Engineer: The target is guanylate kinase from Epsilonproteobacteria.

Target sequence: MHNDFNLLILSGPSGAGKSTLTKYLQEKIPKTHFSLSTTTRKPREGEVDGLHYNFVSEEEFKQGIEKGQFLEWAIVHNHYYGTSKIPVEKALKEGKIVIFDIDVQGHEILKKHYPNACSVFISTKNQEILKERLLLRGTDSKETIEKRLINAYKEMQCLESFDYLIINEDLEKSKEIILSIAKTLVHRLKAFNFEKICKAWKNETL

Starting antibody Fv, numbered sequentially along each chain: VH: EVQLVESGGGLVQPGGSLRLSCAASGFTVRLYIMHWVRQAPGKGLEWVASILDFLGVAYYADSVKGRFTISADTSKNTAYLQMNSLRAEDTAVYYCAREKRYYLDYWGQGTLVTVSS VL: DIQMTQSPSSLSASVGDRVTITCRASQRVDGNLYLAWYQQKPGKAPKLLIYSAIFPASGVPSRFSGSRSGTDFTLTISSLQPEDFATYYCQQDSIDNPPTFGQGTKVEIK

Backbone model:
């Protein structure tokens, strides 16, 4: 039994606070599953296989692609990253809220596969002041500044495909917002069976 | 209802100048990256110049830097390409196109520029 | 700089055939490489067909699909129709502006 209303997708730049908000959700919501990414990158000091990532070889990853084992995958800094299908489907069958931390391309792919998933872009204050920095006349060459401005605007246009934006200036406010989003995932009307609701309202055995 | 209409093409001698216009409707030119892309007869597509008027930023292909200027007029909802010091290799159909999130979702019909003696 | 190489340069096919066009980036590109496919009929402007390597644009028939494997991108037409005879271009766009186009693949009737 799948309930893609239980899917919460977080995206945003490194340092935006996604891991802190994810940990907070896991502490406050009884049944959560964090979807652990699979990568061909070698572990960094202090990283543990099965805890931080599923670390695999490039050959193993490519075989997984051919066998349809990934919901989404991308190349990031010359390494593969992907989301394994089976753990996600198992967590959904167990009625857990499944939390993803993925990039904007993975977000688009996942939303196609799970159209009722809820997506949140977590922005830093640096990205919020993006407009001010994009309008700044810095000491860099005109070409360098212009390239930076265009690239930043293209990234901002990707926000358009998300359900929510959290500008993480005040961590405690951001925690309140993300918890509210997570608690409401399964209360969207399409998550309910109309016939079952009507029968229960009439006080009949379902 | 998004439409882009180019105009201003024609025959010009080498060293001459032309100004192309791209009149837009159905969206605000200032808020999108606008591109000029050209296609020489029987050849592929070549990017020429881009502008994001909202941020005051424009950039150019190396082949046209210093000769071409892209601009926009918010009051007319129109992008322009000022082409100076034209060369025979600039002969092409010139398209304007709108970019939304890394792809060019709408294109004009094109306007032909012929640079010939 | 990222160069996009298309193959084949041209092909001949019959109505109903499965057609595959490949576009290769000159090197691996981090994360945000957004590849698009365009269809261009003679005398007409290019039309966006596929965005973000895999998603069909609005109004594009389901016979068109895109896929990616590493630096290789593929446009597939599952059952070629008479209106599909055209030239197809890939275009990369990434954080590193400007966009670059493949040289094109002409699909002709056999």
């Amino acid at each position: 039994m799948h309930n893609d209303f239980n899917l919460l997708i977080l995206s945003g730049p490194s340092g935006a606070g996604k891991s802190t908000l994810t940990k907070y959700l896991q502490e406050k919501i009884p049944k959560t599953h964090f979807s652990l990414s699979t990568t061909t990158r070698k572990p960094r000091e202090g990283e543990v296989d099965g805890l931080h990532y599923n670390f695999v070889s490039e050959e193993e990853f490519k075989q997984g692609i051919e066998k349809g084992q990934f919901l989404e995958w991308a190349i990031v800094h010359n390494h593969y990253y992907g989301t394994s299908k089976i753990p996600v489907e198992k967590a959904l069958k167990e009625g857990k809220i499944v939390i993803f931390d993925i990039d904007v391309q993975g977000h688009e792919i996942l939303k196609k596969h799970y159209p009722n998933a809820c997506s949140v872009f977590i922005s830093t204050k640096n990205q919020e002041i993006l407009k001010e920095r994009l309008l700044l006349r810095g000491t860099d060459s005109k070409e360098t500044i212009e390239k930076r401005l265009i690239n930043a605007y293209k990234e901002m246009q990707c926000l358009e495909s998300f359900d929510y934006l959290i500008i993480n200036e005040d961590l405690e406010k951001s925690k309140e917002i993300i918890l509210s989003i997570a608690k409401t995932l399964v209360h969207r009307l399409k998550a309910f069976n109309f016939e079952k609701i009507c029968k229960a309202w009439k006080n009949e055995t379902l | 209802e998004v439409q882009l209409v180019e105009s201003g093409g024609g025959l010009v001698q080498p060293g001459g100048s032309l100004r192309l216009s791209c009149a837009a409707s159905g969206f605000t030119v200032r808020l999108y990256i606008m591109h000029w892309v050209r296609q020489a007869p029987g050849k592929g597509l070549e990017w020429v110049a881009s502008i994001l008027d909202f941020l005051g930023v424009a950039y150019y292909a190396d082949s046209v830097k210093g000769r071409f200027t892209i601009s926009a007029d918010t009051s007319k909802n129109t992008a322009y390409l000022q082409m100076n010091s034209l060369r025979a290799e600039d002969t092409a159909v010139y398209y304007c196109a709108r970019e939304k999130r890394y792809y060019l979702d709408y294109w004009g019909q094109g306007t032909l520029v012929t640079v010939s003696s | 700089d990222i160069q996009m190489t298309q193959s084949p340069s041209s092909l001949s096919a019959s109505v109903g055939d499965r057609v595959t066009i490949t576009c290769r980036a000159s090197q691996r590109v981090d994360g945000n490489l957004y590849l698009a496919w365009y269809q261009q009929k003679p005398g007409k402007a290019p039309k966006l067909l596929i965005y973000s390597a895999i998603f069909p644009a609005s109004g594009v028939p389901s016979r068109f699909s895109g896929s990616r494997s590493g630096t290789d991108f593929t446009l597939t037409i599952s059952s070629l129709q008479p209106e599909d005879f055209a030239t197809y271009y890939c275009q990369q766009d990434s954080i590193d502006n400007p966009p670059t186009f493949g040289q094109g693949t002409k699909v002709e009737i056999k």

Analyst: All structures and binding effects here are inferred by computation, not observed.

Engineer: What does light-chain D96P do?

Analyst: It ranks about the same, so the starting sequence remains the working design. The aspartate only grazes the target's K147 and N151, so there seems little to lose, and proline rests against K147.

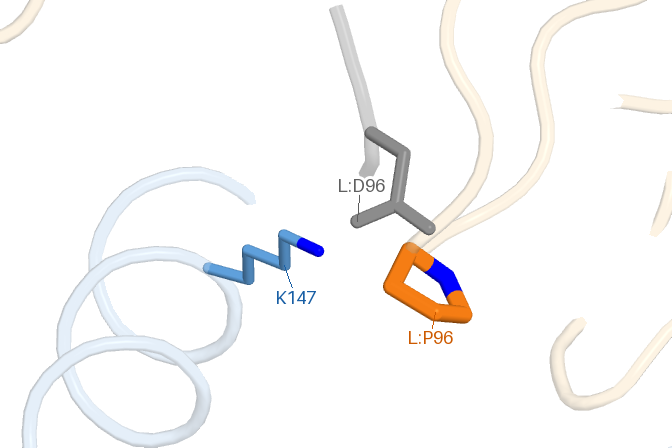
Light-chain D96P beside target K147, with the old side chain gray, the new one orange and target residues blue. Only one of the repeated predictions is pictured each time, with dashes for its possible hydrogen bonds; the discussion ignores those that don't recur across predictions.

Engineer: And heavy-chain E99D + light-chain D93K?

Analyst: That mutant ranks worse and is dropped. Both original acids form salt bridges with the target's K154. Shortening one and reversing the other's charge could disrupt that pairing, but no reliable pose emerges to confirm it.

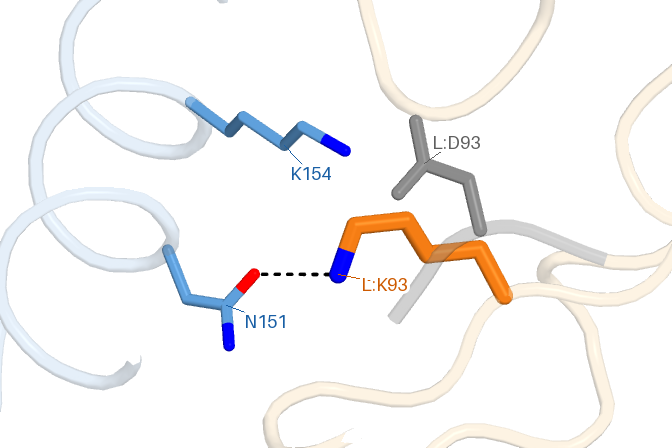
Light-chain D93K with target N151 and K154.

Engineer: How does light-chain R28N fare?

Analyst: The ranking hardly moves, and arginine stays. It pairs with the target's E58 and hydrogen-bonds to the N78 backbone, but also sits near the like-charged K62. Asparagine still bonds to N78, and losing both attraction and repulsion may even out.

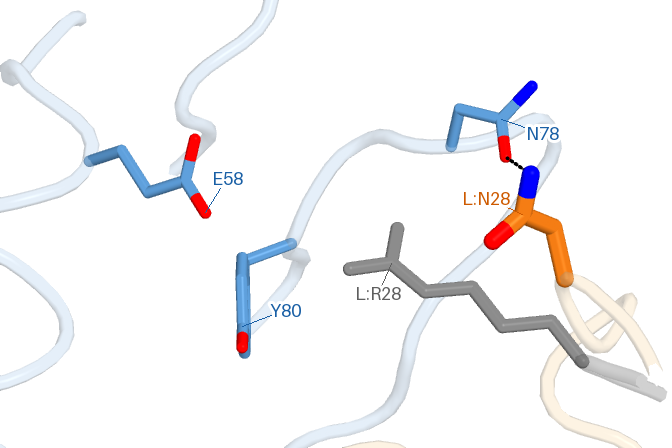
Light-chain R28N with target E58, N78 and Y80.

Engineer: What about heavy-chain L31Q + I33W?

Analyst: It ranks far lower and is discarded. Originally, the L31 backbone bonds to the target's Y153, and I33 lies against its K154. Tryptophan may be too bulky there, though without a trustworthy pose or separate mutants, neither mutation can be singled out.

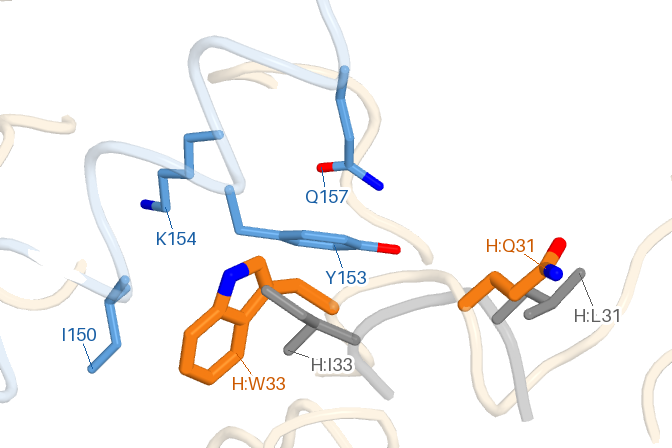
Heavy-chain L31Q + I33W with target I150, Y153, K154 and Q157.

Engineer: What happens with heavy-chain Y102F?

Analyst: It is predicted to improve binding and becomes the working design. Tyrosine contacts the target's K154 and C158 and hydrogen-bonds to the E155 backbone. Phenylalanine gives up that bond and nestles against V104, K154 and E155. A hydroxyl is costly to strip of water, so a plain ring may suit this partly nonpolar site better.

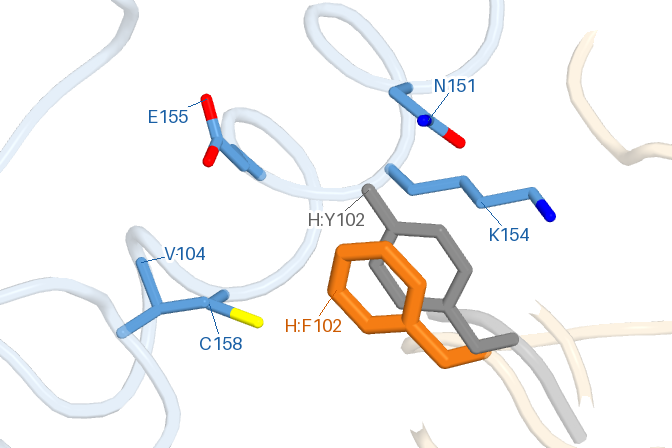
Heavy-chain Y102F with target V104, K154, E155 and C158.

Engineer: And heavy-chain E99Q + light-chain L33M?

Analyst: This ranks higher, and both mutations are carried forward. Glutamine gives up the salt bridge to the target's K154, only brushing it and Q157. Methionine, like leucine, just skims the target's Q105. These contacts don't explain the gain, but that salt bridge appears dispensable.

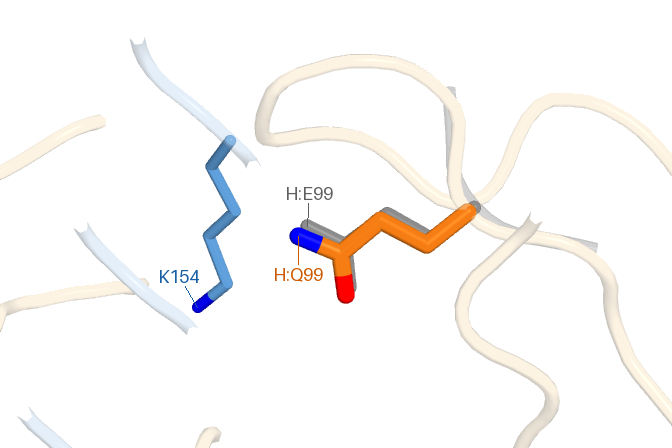
Heavy-chain E99Q with target K154.

Engineer: What comes of light-chain Q27S + G31D?

Analyst: The pair is predicted to be tolerated, without displacing the working design. Neither residue at 27 holds a steady contact. Glycine 31 grazes the target's V76 and H77, and aspartate only V76, so both positions look peripheral.

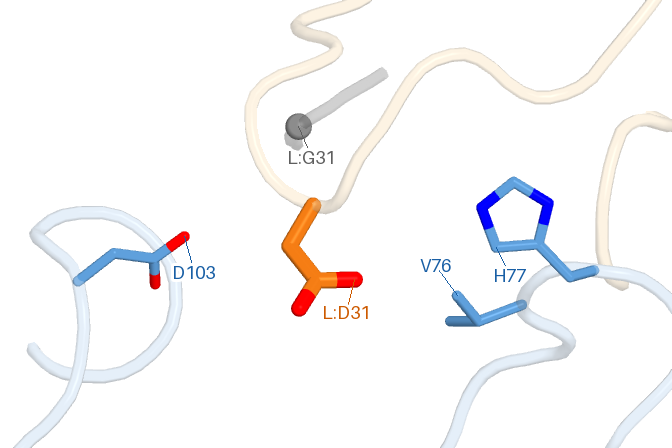
Light-chain G31D with target V76, H77 and D103.

Engineer: How about heavy-chain Y59Q + R101G + light-chain G31V?

Analyst: It ranks about level and isn't kept. Glutamine loses tyrosine's contact with the target's I150. Glycine loses arginine's salt bridge to the target's E108 and its packing against Q157 and C158, but retains the backbone bond to Q157. Valine only brushes the target's V76. Opposing effects could be hidden in this combination.

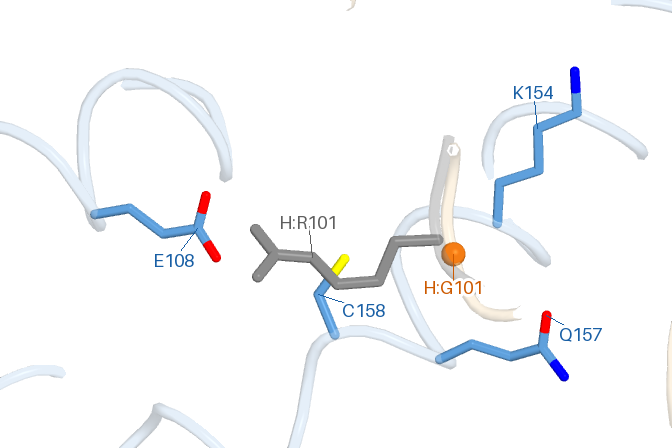
Heavy-chain R101G with target E108, K154, Q157 and C158.

Engineer: And heavy-chain L55P + light-chain D30A + D96Q?

Analyst: No real change is predicted, so the working design stands. Proline loses leucine's contacts with the target's L149 and Y153, while position 30 still skims H77. Glutamine drops a salt bridge that D96 makes in this background with the target's R148. Heavy-chain Y59 gains a hydrogen bond to the target's E146, perhaps offsetting some losses.

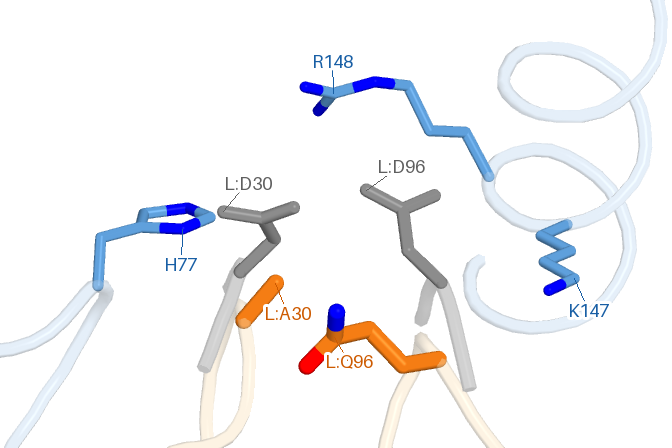
Light-chain D30A + D96Q with target H77, K147 and R148.

Engineer: What does heavy-chain R101A do?

Analyst: It is predicted to be advantageous and joins the working design. Arginine's contacts with the target's E108 and C158 go, but alanine keeps the backbone bond to Q157 and still sits against it. Heavy-chain L55 also gains contact with the target's I150. Possibly the long, charged side chain costs more to accommodate than its salt bridge repays.

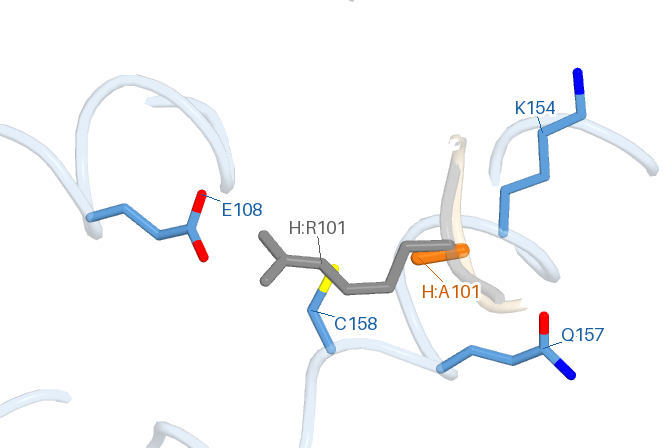
Heavy-chain R101A with target E108, K154, Q157 and C158.

Engineer: What about heavy-chain F54Y + A101K?

Analyst: This mutant is predicted to bind worse and is set aside. Either ring at 54 lies against the target's Y153. Lysine keeps the Q157 contacts and reaches C158, without pairing with E108. Elsewhere, heavy-chain L31 loses a backbone bond to Q157, and L55 leaves I150. That fits a preference for something small at 101, though the added hydroxyl could also matter.

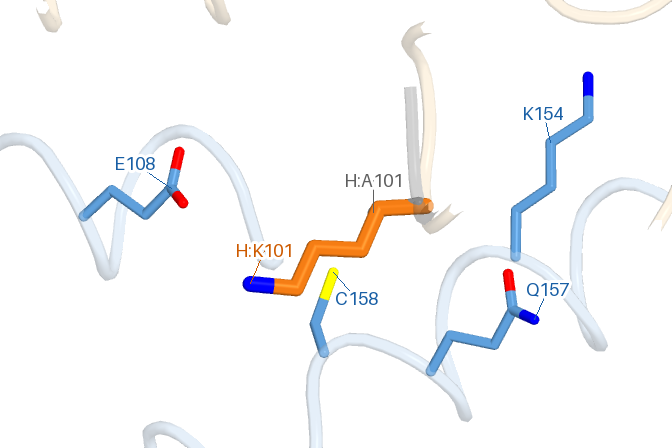
Heavy-chain A101K with target E108, K154, Q157 and C158.

Engineer: And light-chain S52Y?

Analyst: It ranks neither higher nor lower, so serine stays. Its hydrogen bond to the target's E108 gives way to ring packing against Q105 and E108, apparently an even trade.

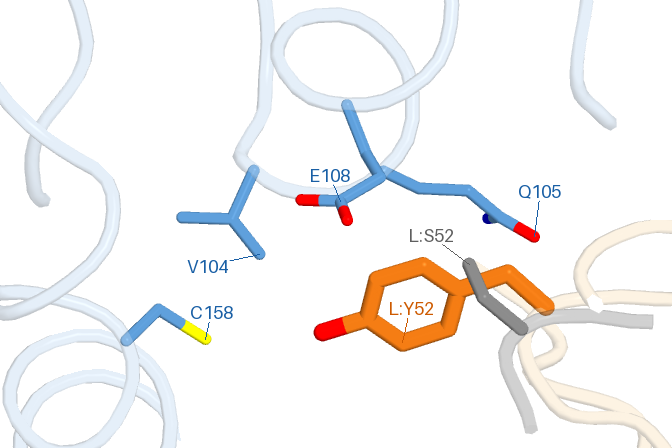
Light-chain S52Y with target V104, Q105, E108 and C158.

Engineer: How does light-chain R28I compare?

Analyst: It ranks much the same and is not adopted. Here arginine lies along the target's I75, N78 and Y80, besides its mixed charge interactions. Isoleucine only grazes I75, H77 and N78, again suggesting that arginine adds little overall.

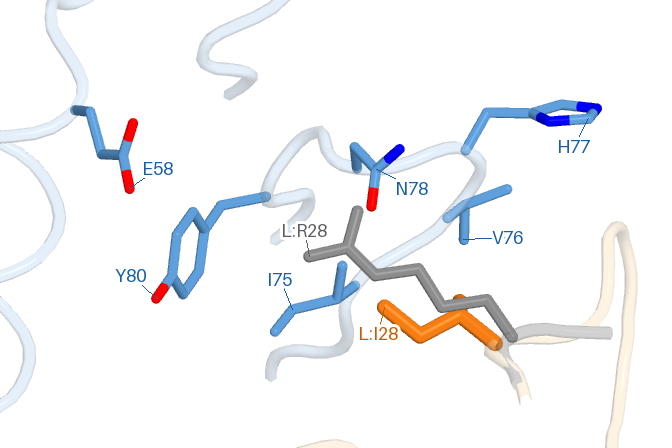
Light-chain R28I with target E58, I75, H77, N78 and Y80.

Engineer: What happens with light-chain V29I + Y34V + D96F?

Analyst: The combination is predicted to impair binding and is dropped. Position 29 touches the target only lightly either way, and phenylalanine gains contacts with the target's T144 and the K147 backbone. Valine 34 loses tyrosine's hydrogen bond to the target's D103 and its packing against V104 and Q105. Light-chain N32 and S52 lose hydrogen bonds too. Y34V is the likeliest cause, but isn't isolated.

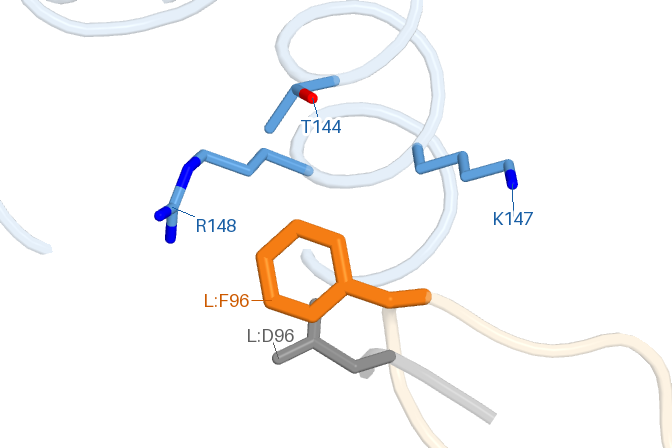
Light-chain D96F with target T144, K147 and R148.

Engineer: And heavy-chain L52F + light-chain S52T?

Analyst: The ranking holds steady, and neither is kept. Phenylalanine meets the target's Y153 as leucine does. Threonine preserves the hydroxyl bond to the target's E108 and adds contact with Q105, while heavy-chain V57 slips off the target's I150. Similar chemistry seems to give a similar result.

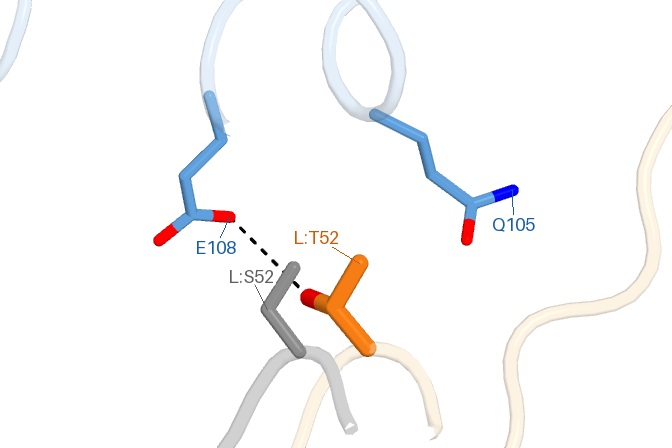
Light-chain S52T with target Q105 and E108.

Engineer: What about heavy-chain L55F + light-chain R28M + D93E?

Analyst: It ranks better and becomes the working design. Leucine 55 touches the target's Q127 and I150, whereas phenylalanine covers L149, I150 and Y153, a hydrophobic patch suited to a broad ring. Methionine sheds arginine's charge interactions but stays against the target's I75 and N78. Glutamate preserves the salt bridge to the target's K154. Fuller hydrophobic packing is a plausible reason, though the three mutations can't be separated.

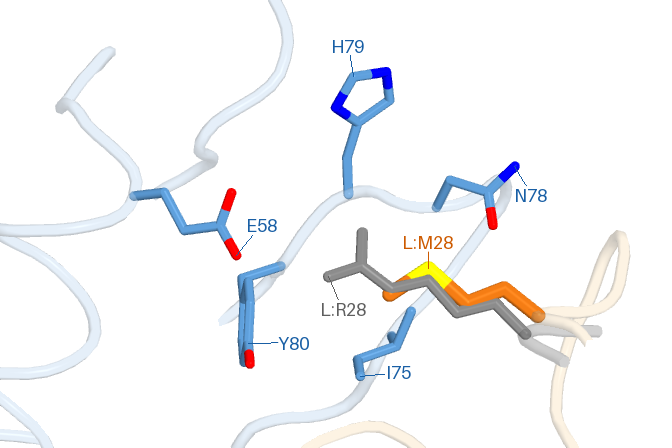
Light-chain R28M with target E58, I75, N78 and Y80.

Engineer: And heavy-chain Y59V + F102T?

Analyst: It ranks far worse and is discarded. Valine loses tyrosine's hydrogen bond to the target's E146 and its contact with I150. Threonine abandons the ring's contacts with the target's K154, E155 and C158, merely grazing Q105, and the antibody shifts position. Since an earlier mutant tolerates losing Y59, the ring at 102 is probably the greater loss.

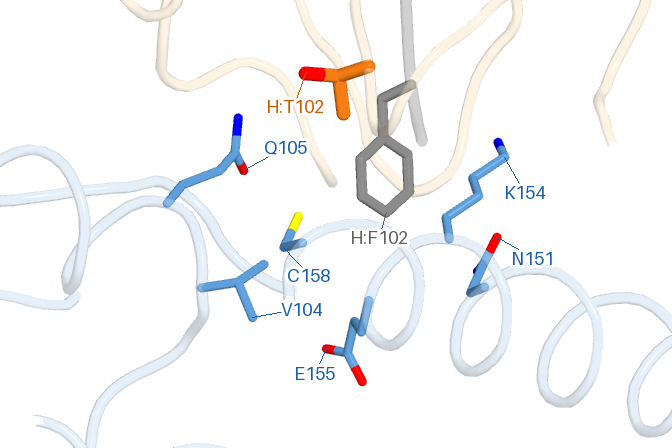
Heavy-chain F102T with target Q105, K154, E155 and C158.

Engineer: Which design is best overall?

Analyst: The one with heavy-chain L55F + E99Q + R101A + Y102F and light-chain R28M + L33M + D93E. It ranks far better than the start, with moderate confidence in its predicted interface.

Its sequence: VH: EVQLVESGGGLVQPGGSLRLSCAASGFTVRLYIMHWVRQAPGKGLEWVASILDFFGVAYYADSVKGRFTISADTSKNTAYLQMNSLRAEDTAVYYCARQKAFYLDYWGQGTLVTVSS VL: DIQMTQSPSSLSASVGDRVTITCRASQMVDGNMYLAWYQQKPGKAPKLLIYSAIFPASGVPSRFSGSRSGTDFTLTISSLQPEDFATYYCQQESIDNPPTFGQGTKVEIK

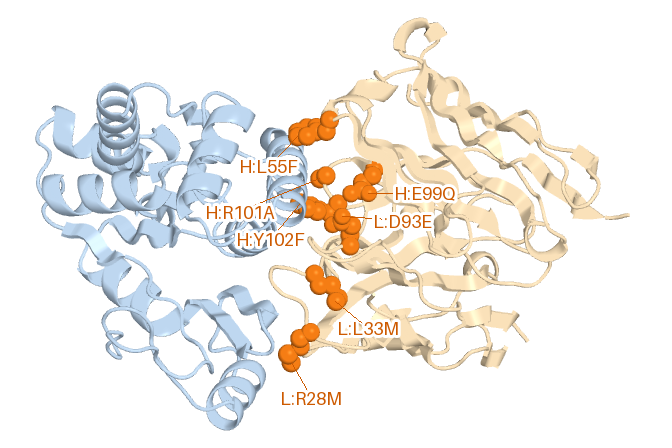
The whole final complex, with the target pale blue, the binder pale orange and side chains that differ from the start as orange spheres.

Engineer: What does this target want from a binder?

Analyst: The predictions favor hydrophobic cover for the target's L149, I150 and Y153, supplied by heavy-chain L52, F54, F55, V57 and Y59. Around the target's K154, they favor phenylalanine at heavy-chain 102, isoleucine at 33 and an acid at light-chain 93, while heavy-chain 99 can be neutral. Alanine suits heavy-chain 101, whose backbone bonds to the target's Q157.

On the light chain, Y34 against the target's Q105 looks worth keeping, and the unchanged F55 covers the target's E108, I109 and K112. Light-chain 28, 31 and 52 accept varied side chains.

The predictions argue against a long, positive residue at heavy-chain 101. Less certainly, because these mutations come in combinations, they also disfavor shrinking the rings at heavy-chain 102 or light-chain 34, adding bulk at heavy-chain 33, and placing a positive charge at light-chain 93, opposite the target's K154.